User: The target is a phosphotyrosine protein phosphatase I domain-containing protein from Mycobacteriaceae. Where does this 67-residue minibinder sit on it?

Target: MHVLFVCTGNICRSPIAERLAVLFAERLQVPEFTASSAGTRALVGYPIHPDSVRVIESLGGDASDFSARRLSAKIASGADLILTMTREHCDVVLEKVPRQLSRTYTLAQAARLAAEFAPANITDLAALRPRVATDKRWDISDPIGQSPEFFTDVGGRIADLLPPIVELCRRSVS

Starting binder: MTAYELARRTFENLVSEYENGEGLGIDEAESLLKQLKFIAKQRPGEEFEELVRMIDEYLRKLAEAKQ

Structure prediction before any mutation:
């Protein structure tokens, strides 16, 4: 099971999602779970933003050994599930890799689908897509240039959305 | 690019892959286009309404090809 998280720079939001997803999957003992992240306009080679490192570590995650990378068709094609921070990120992924349409959702949409309908497998999400519309108000805001408190709020939002998704991943491989 | 321009290019890319025999079969093309339609229906504006109509027209074409 490989989950790809996508944001713009690949230094603030998607690294938090990647590293917390690994942490939560370890706690749930999801076998062979991996996560990665990429940016639609990545700061290639950059480390995770210091405020995002603090957020990851405060929640028990590992922020080490990270280098930002640009989203590519090859990266996207390797994922079983693609979760984007915003609707706009989703649009970019779909244009690059249309074959991944059935595997690509905003983080908020996927979390709501997983929590509300308790599907048995990640492959069931495609049939459920019409049940939950995307909403720009649920998009994960870019914290770049904002206060440390704003990074904490963004990280908390991501952390709240991940558990139903990781549980769905667990069910999908069980 | 705008959300509409990205969605329209996604539609065009799927149609091209199917029609050019690029390994996209009729059932997969239909499934992916239905997914794109659901996404487009969630977007406001006349451009997205037109895109939904274009997708629906193509889906009817695919349905006829299966007969």
């Amino acid at each position: 099971m490989h989950v790809l998280f996508v944001c713009t720079g690949n230094i603030c939001r998607s690294p938090i999602a990647e590293r917390l997803a690994v942490l939560f999957a370890e706690r749930l003992q999801v076998p062979e779970f991996t996560a990665s992240s990429a940016g639609t306009r990545a700061l290639v080679g950059y480390p995770i933003h210091p405020d995002s490192v603090r957020v990851i570590e405060s929640l028990g995650g590992d922020a080490s050994d990270f280098s930002a990378r640009r989203l590519s068709a090859k990266i996207a094609s390797g994922a079983d599930l693609i979760l984007t921070m915003t609707r706009e990120h989703c649009d970019v992924v779909l244009e690059k890799v249309p074959r991944q349409l059935s595997r690509t959702y905003t983080l908020a949409q996927a979390a709501r689908l997983a929590a509300e309908f308790a599907p048995a497998n990640i492959t069931d999400l495609a049939a459920l897509r019409p049940r939950v519309a995307t909403d720009k108000r649920w998009d994960i805001s870019d914290p770049i240039g904002q206060s440390p408190e704003f990074f904490t709020d963004v990280g908390g939002r991501i952390a709240d959305l991940l558990p139903p998704i990781v549980e769905l991943c667990r069910r999908s491989v069980s | 690019m705008t959300a509409y321009e990205l969605a329209r290019r996604t539609f065009e890319n799927l149609v091209s892959e199917y029609e050019n025999g690029e390994g996209l079969g009729i059932d997969e093309a239909e499934s992916l286009l239905k997914q794109l339609k659901f996404i487009a229906k969630q977007r406001p504006g006349e451009e997205f309404e037109e895109l939904v109509r274009m997708i629906d027209e193509y889906l009817r074409k695919l349905a006829e090809a299966k007969q």

Model: Its first two helices and nearby loops cover a largely helical site, mainly the target stretches Arg87 to Ser102 and Ala126 to Thr134. All structures and outcomes here are computed predictions, plausible but unconfirmed by measurement.

User: Binder Ser31, in helix 2, grazes target Ser102. With S31N, is binding tightened or loosened?

Model: Greatly tightened, by the prediction, making this the best design so far. Asn31 has no lasting target contact, though binder Gln35 now meets target Leu101. The contacts hardly explain so large a gain.

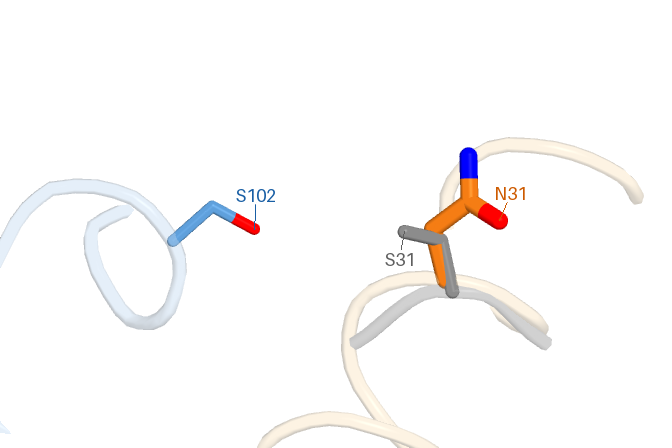
S31N near target Ser102, with the old side chain gray, the new orange and the target blue. Throughout, dashed lines are the polar contacts of just the one model drawn; some don't hold up in repeat predictions, and the text doesn't count them.

User: Binder Gln42, in helix 2, touches target Ala133 and hydrogen-bonds to Thr134's backbone. Is Q42E an improvement over the best design so far?

Model: No, a predicted step backward, so it is dropped. Glu42 keeps those contacts and adds a hydrogen bond to target Thr134, leaving the decline unexplained.

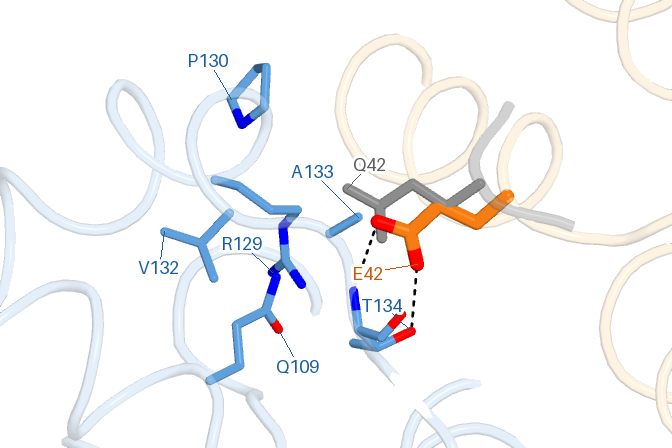
Q42E near target Ala133 and Thr134.

User: Binder Ile39, in helix 2, rests against target Arg129. Should we expect I39D to help?

Model: No, expect a steep decline; Ile39 stays. The binder can no longer be placed reliably, perhaps because a short, charged side chain is costly to bury where a nonpolar one fits.

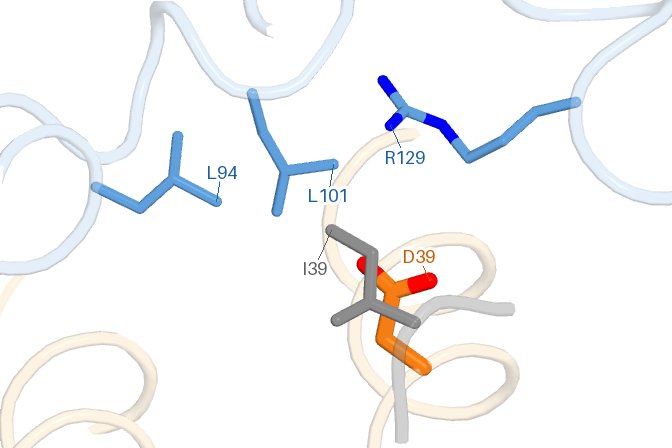
I39D near target Leu94, Leu101 and Arg129.

User: Binder Ala7, in helix 1, has no consistent target contact. Is A7L favourable?

Model: Yes, it is predicted to be, and it joins S31N. Leu7 brushes target Asp91 and Leu94. Binder Leu24 gains contact with target Arg99, while binder Thr10 and Leu32 ease off target Pro98 and Leu101, respectively. The larger side chain may fill spare room at the interface.

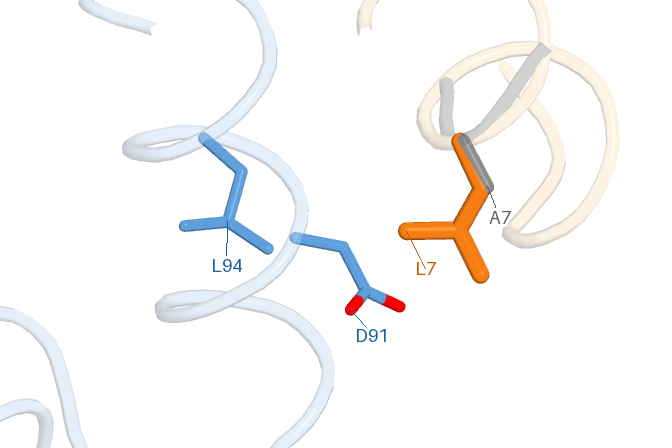
A7L near target Asp91 and Leu94.

User: Binder loop residue Arg43 forms a salt bridge with target Asp91 and lies against the like-charged target Arg87. Does R43Q tighten or loosen binding?

Model: It sharply loosens predicted binding, so Arg43 stays. No dependable bound arrangement emerges, suggesting that the salt bridge outweighs any repulsion between the arginines.

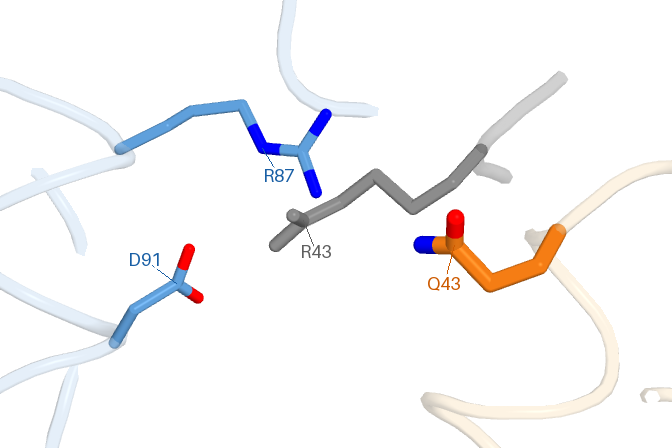
R43Q near target Arg87 and Asp91.

User: Binder loop residue Glu22 hydrogen-bonds through its backbone to target Arg99. Is E22S an improvement?

Model: No, it is modelled as on par and is not kept. Ser22 retains that bond and adds another to target Arg99, but binder Leu24 loses contact there, possibly cancelling the benefit.

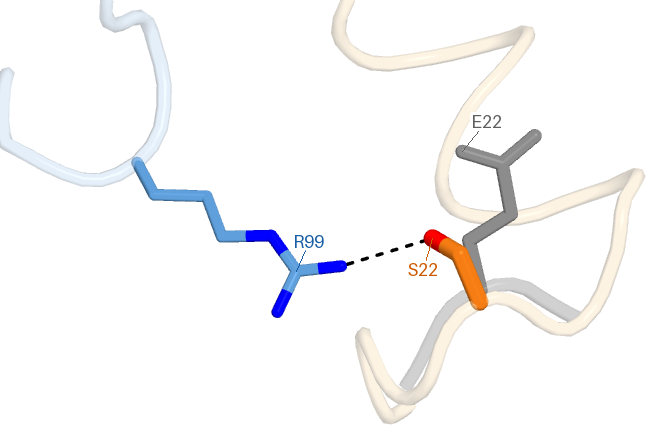
E22S near target Arg99.

User: Binder Leu6, in helix 1, nestles against target Asp91, Val92 and Glu95. Should L6Y improve the binder?

Model: No, expect a decline; Leu6 remains. Tyr6 touches the same residues, so the contacts offer no clear cause, though its rigid ring may fit less comfortably.

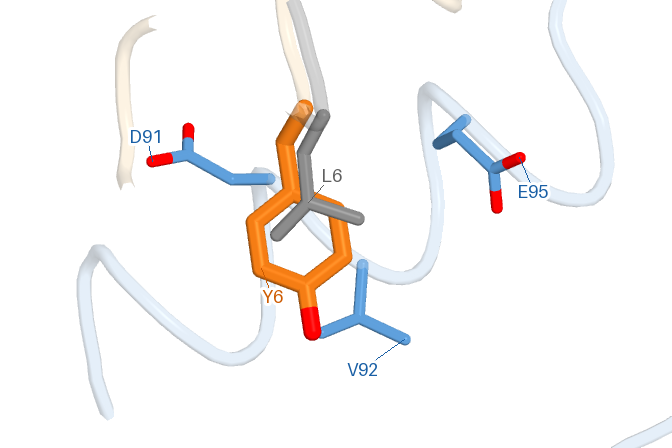
L6Y near target Asp91, Val92 and Glu95.

User: Binder Gln42 currently touches target Ala133. Is Q42Y favourable?

Model: Neutral in the prediction, so it is set aside. Tyr42 still meets target Ala133 and hydrogen-bonds to Pro130's backbone. There seems to be room for a ring, but little reward.

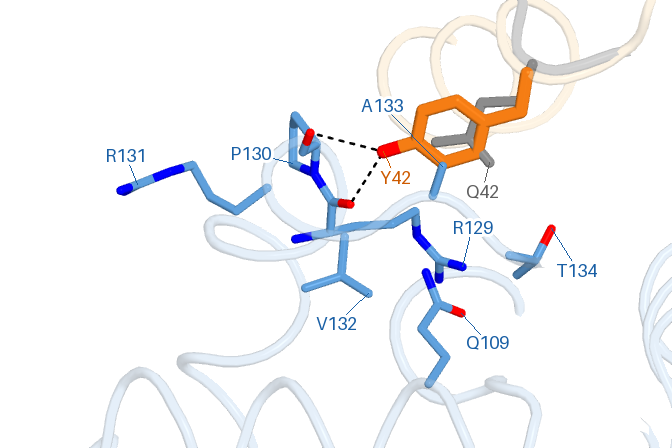
Q42Y near target Pro130 and Ala133.

User: Binder Leu14, in helix 1, sits against target Pro98. With L14M, is binding tighter or looser?

Model: Looser, as modelled, so Leu14 stays. Met14 reaches target Leu101 as well as Pro98. Binder Gln35 now touches and hydrogen-bonds to target Ser102, giving up its bond to Ala126's backbone. The longer side chain may disturb the neighbouring fit.

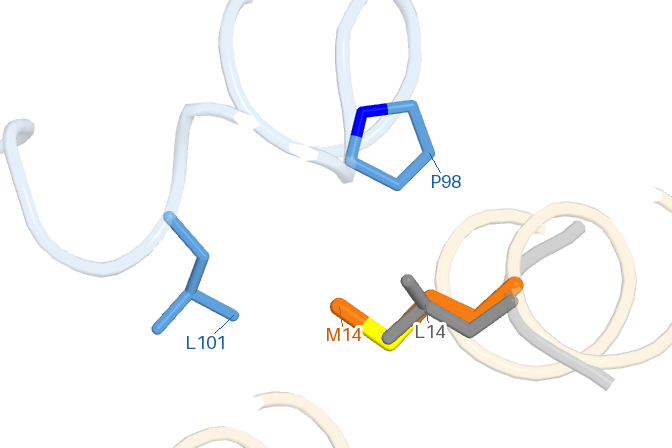
L14M near target Pro98 and Leu101.

User: Binder Leu14 and Gln42 touch target Pro98 and Ala133, respectively. Should we expect improvement from L14W with Q42V?

Model: No, expect a large decline; neither is kept. Trp14 meets target Pro98 and Leu101, and Val42 retains Ala133. Contacts shuffle along helix 1, with binder Thr10 leaving target Leu94, while binder Glu28 gains a salt bridge to target Arg99. Tryptophan's bulk may shift the helix, but neither replacement can be blamed alone.

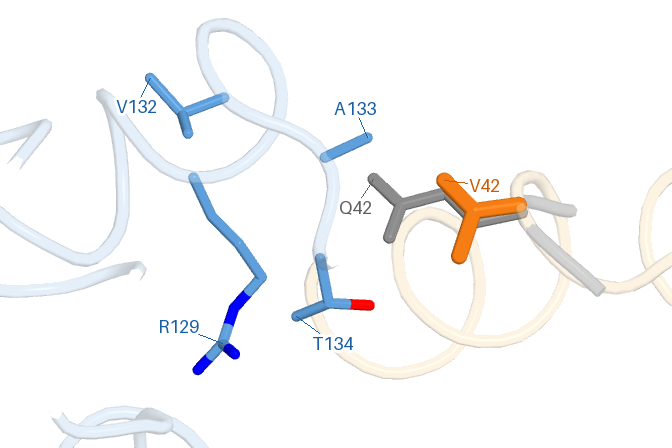
Q42V near target Ala133 and Thr134.

User: Binder Ala3, in helix 1, grazes target Asp91, and binder Leu32, in helix 2, skims target Pro98, Arg99, Leu101 and Ser102. Is A3T with L32A favourable?

Model: No, the pair is predicted to be strongly unfavourable and is discarded. Thr3 still grazes target Asp91, while Ala32 only brushes target Leu101. Shrinking the leucine may leave a gap, though threonine could also weaken its helix.

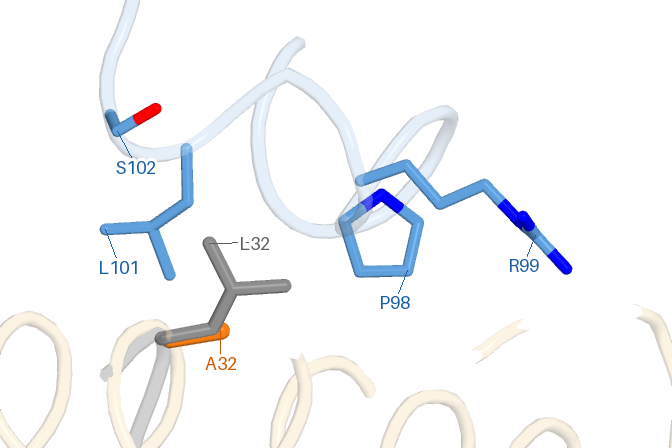
L32A near target Pro98, Arg99, Leu101 and Ser102.

User: Binder loop residue Leu24 leans on target Arg99, and binder Asn31 now lightly touches target Ser102. Do L24Y and N31L together tighten or loosen binding?

Model: Seemingly neither, by the prediction, so both are left out. Tyr24 stays against target Arg99, and Leu31 has no stable contact. Target Arg99 gains a salt bridge with binder Glu28 but loses its links to binder Glu17 and Glu22, perhaps an even trade.

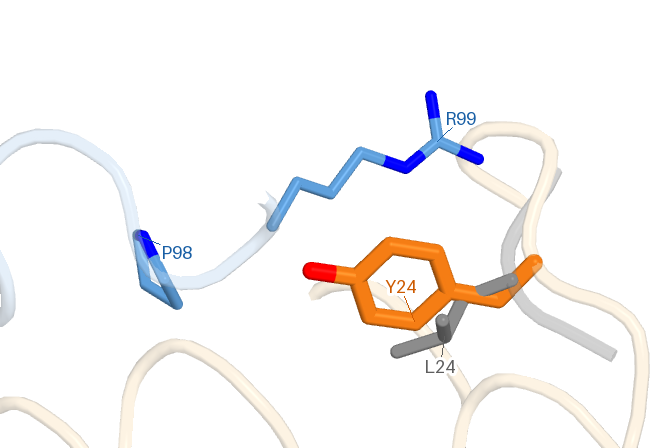
L24Y near target Pro98 and Arg99.

User: Binder loop residue Gly23 brushes target Arg99, while binder Arg43 contacts target Arg87 and Asp91. Is G23Y with R43D an improvement?

Model: No, a large predicted step backward, and neither carries forward. Tyr23 only skims target Arg99, which loses its contacts with binder Glu22 and Leu24. Asp43 forms a salt bridge with target Arg87 instead of Asp91, and binder Gln42 hydrogen-bonds to target Thr134. Losing the Asp91 pairing may hurt, as R43Q suggests, but so may losing glycine's flexibility.

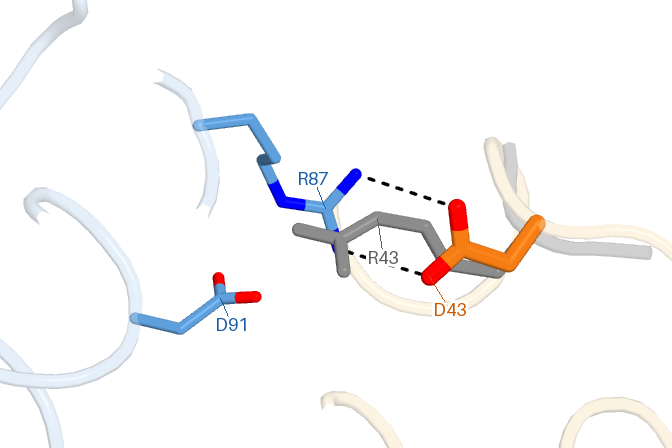
R43D near target Arg87 and Asp91.

User: In helix 2, binder Phe38 touches target Pro130, and binder Gln42 touches target Ala133. Should F38V with Q42E improve the binder?

Model: Yes, improvement is expected, and this becomes the best design so far. Val38 meets both target Arg129 and Pro130. Glu42 keeps target Ala133 and hydrogen-bonds to Thr134's backbone and side chain. Since Q42E alone fares worse, the smaller valine may help the helix settle. However, A7L is now present too, and no design isolates F38V.

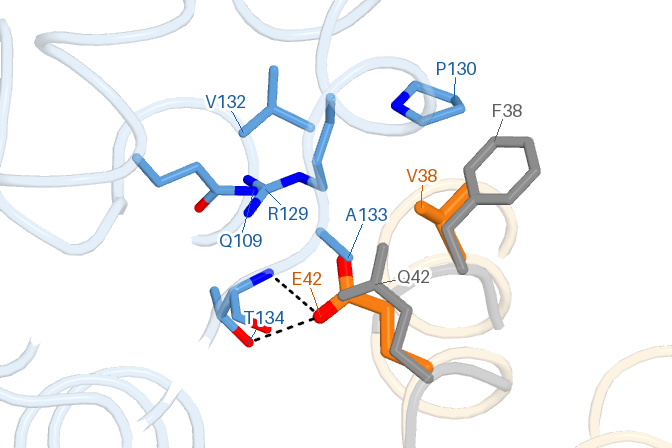
F38V and Q42E near target Arg129, Pro130, Ala133 and Thr134.

User: Binder Arg9, in helix 1, lies along target Glu95 and forms a salt bridge with it. Is R9V favourable?

Model: Neither favourable nor harmful, as computed, so Arg9 remains. Val9 touches target Glu95 without the salt bridge, suggesting that this charge pair adds little.

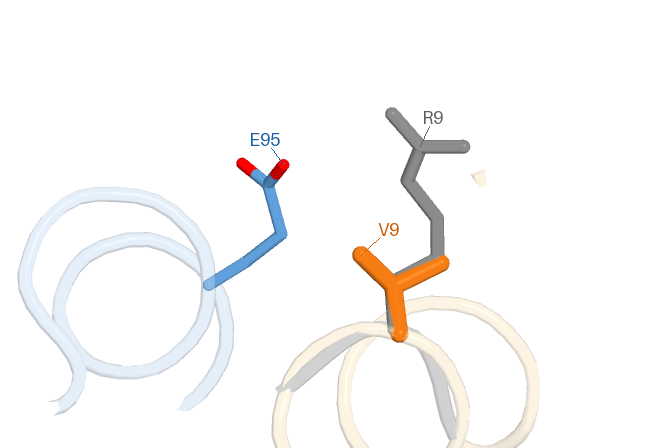
R9V near target Glu95.

User: Which design is best overall?

Model: The one carrying A7L, S31N, F38V and Q42E. It is predicted to be far better than the start, with a confidently modelled interface.

Final binder: MTAYELLRRTFENLVSEYENGEGLGIDEAENLLKQLKVIAKERPGEEFEELVRMIDEYLRKLAEAKQ

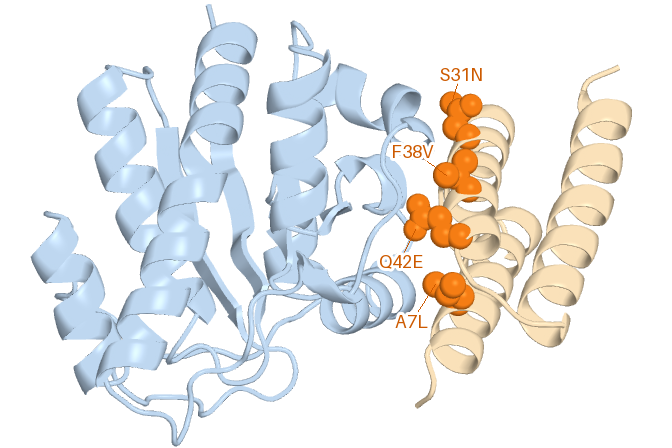
The final complex, with the target pale blue, the binder pale orange and the replaced side chains as orange spheres.

User: What does this target want from a binder?

Model: The predictions favour medium-sized nonpolar side chains across the interface: binder Leu6 against target Val92 and its neighbours, Leu14 on target Pro98, Leu32 beside target Arg99, and Ile39 among target Leu94, Leu101 and Arg129. Leucine also beats alanine at binder position 7.

Around these, they favour binder Arg43 paired with target Asp91. The best design also keeps binder Gln35 hydrogen-bonded to target Ala126 and Arg129, and binder Glu17 and the following loop's backbone holding target Arg99. Binder Val38 and Glu42 are favoured as a pair, and Asn31 over serine, although asparagine may not be uniquely suitable. Binder positions 9 and 22 appear more tolerant.

The predictions argue against aspartate at binder position 39, giving up Arg43, longer or bulkier side chains at 6 and 14 and, less certainly, shrinking Leu32. An extra hydrogen bond or contact does not by itself mean better predicted binding.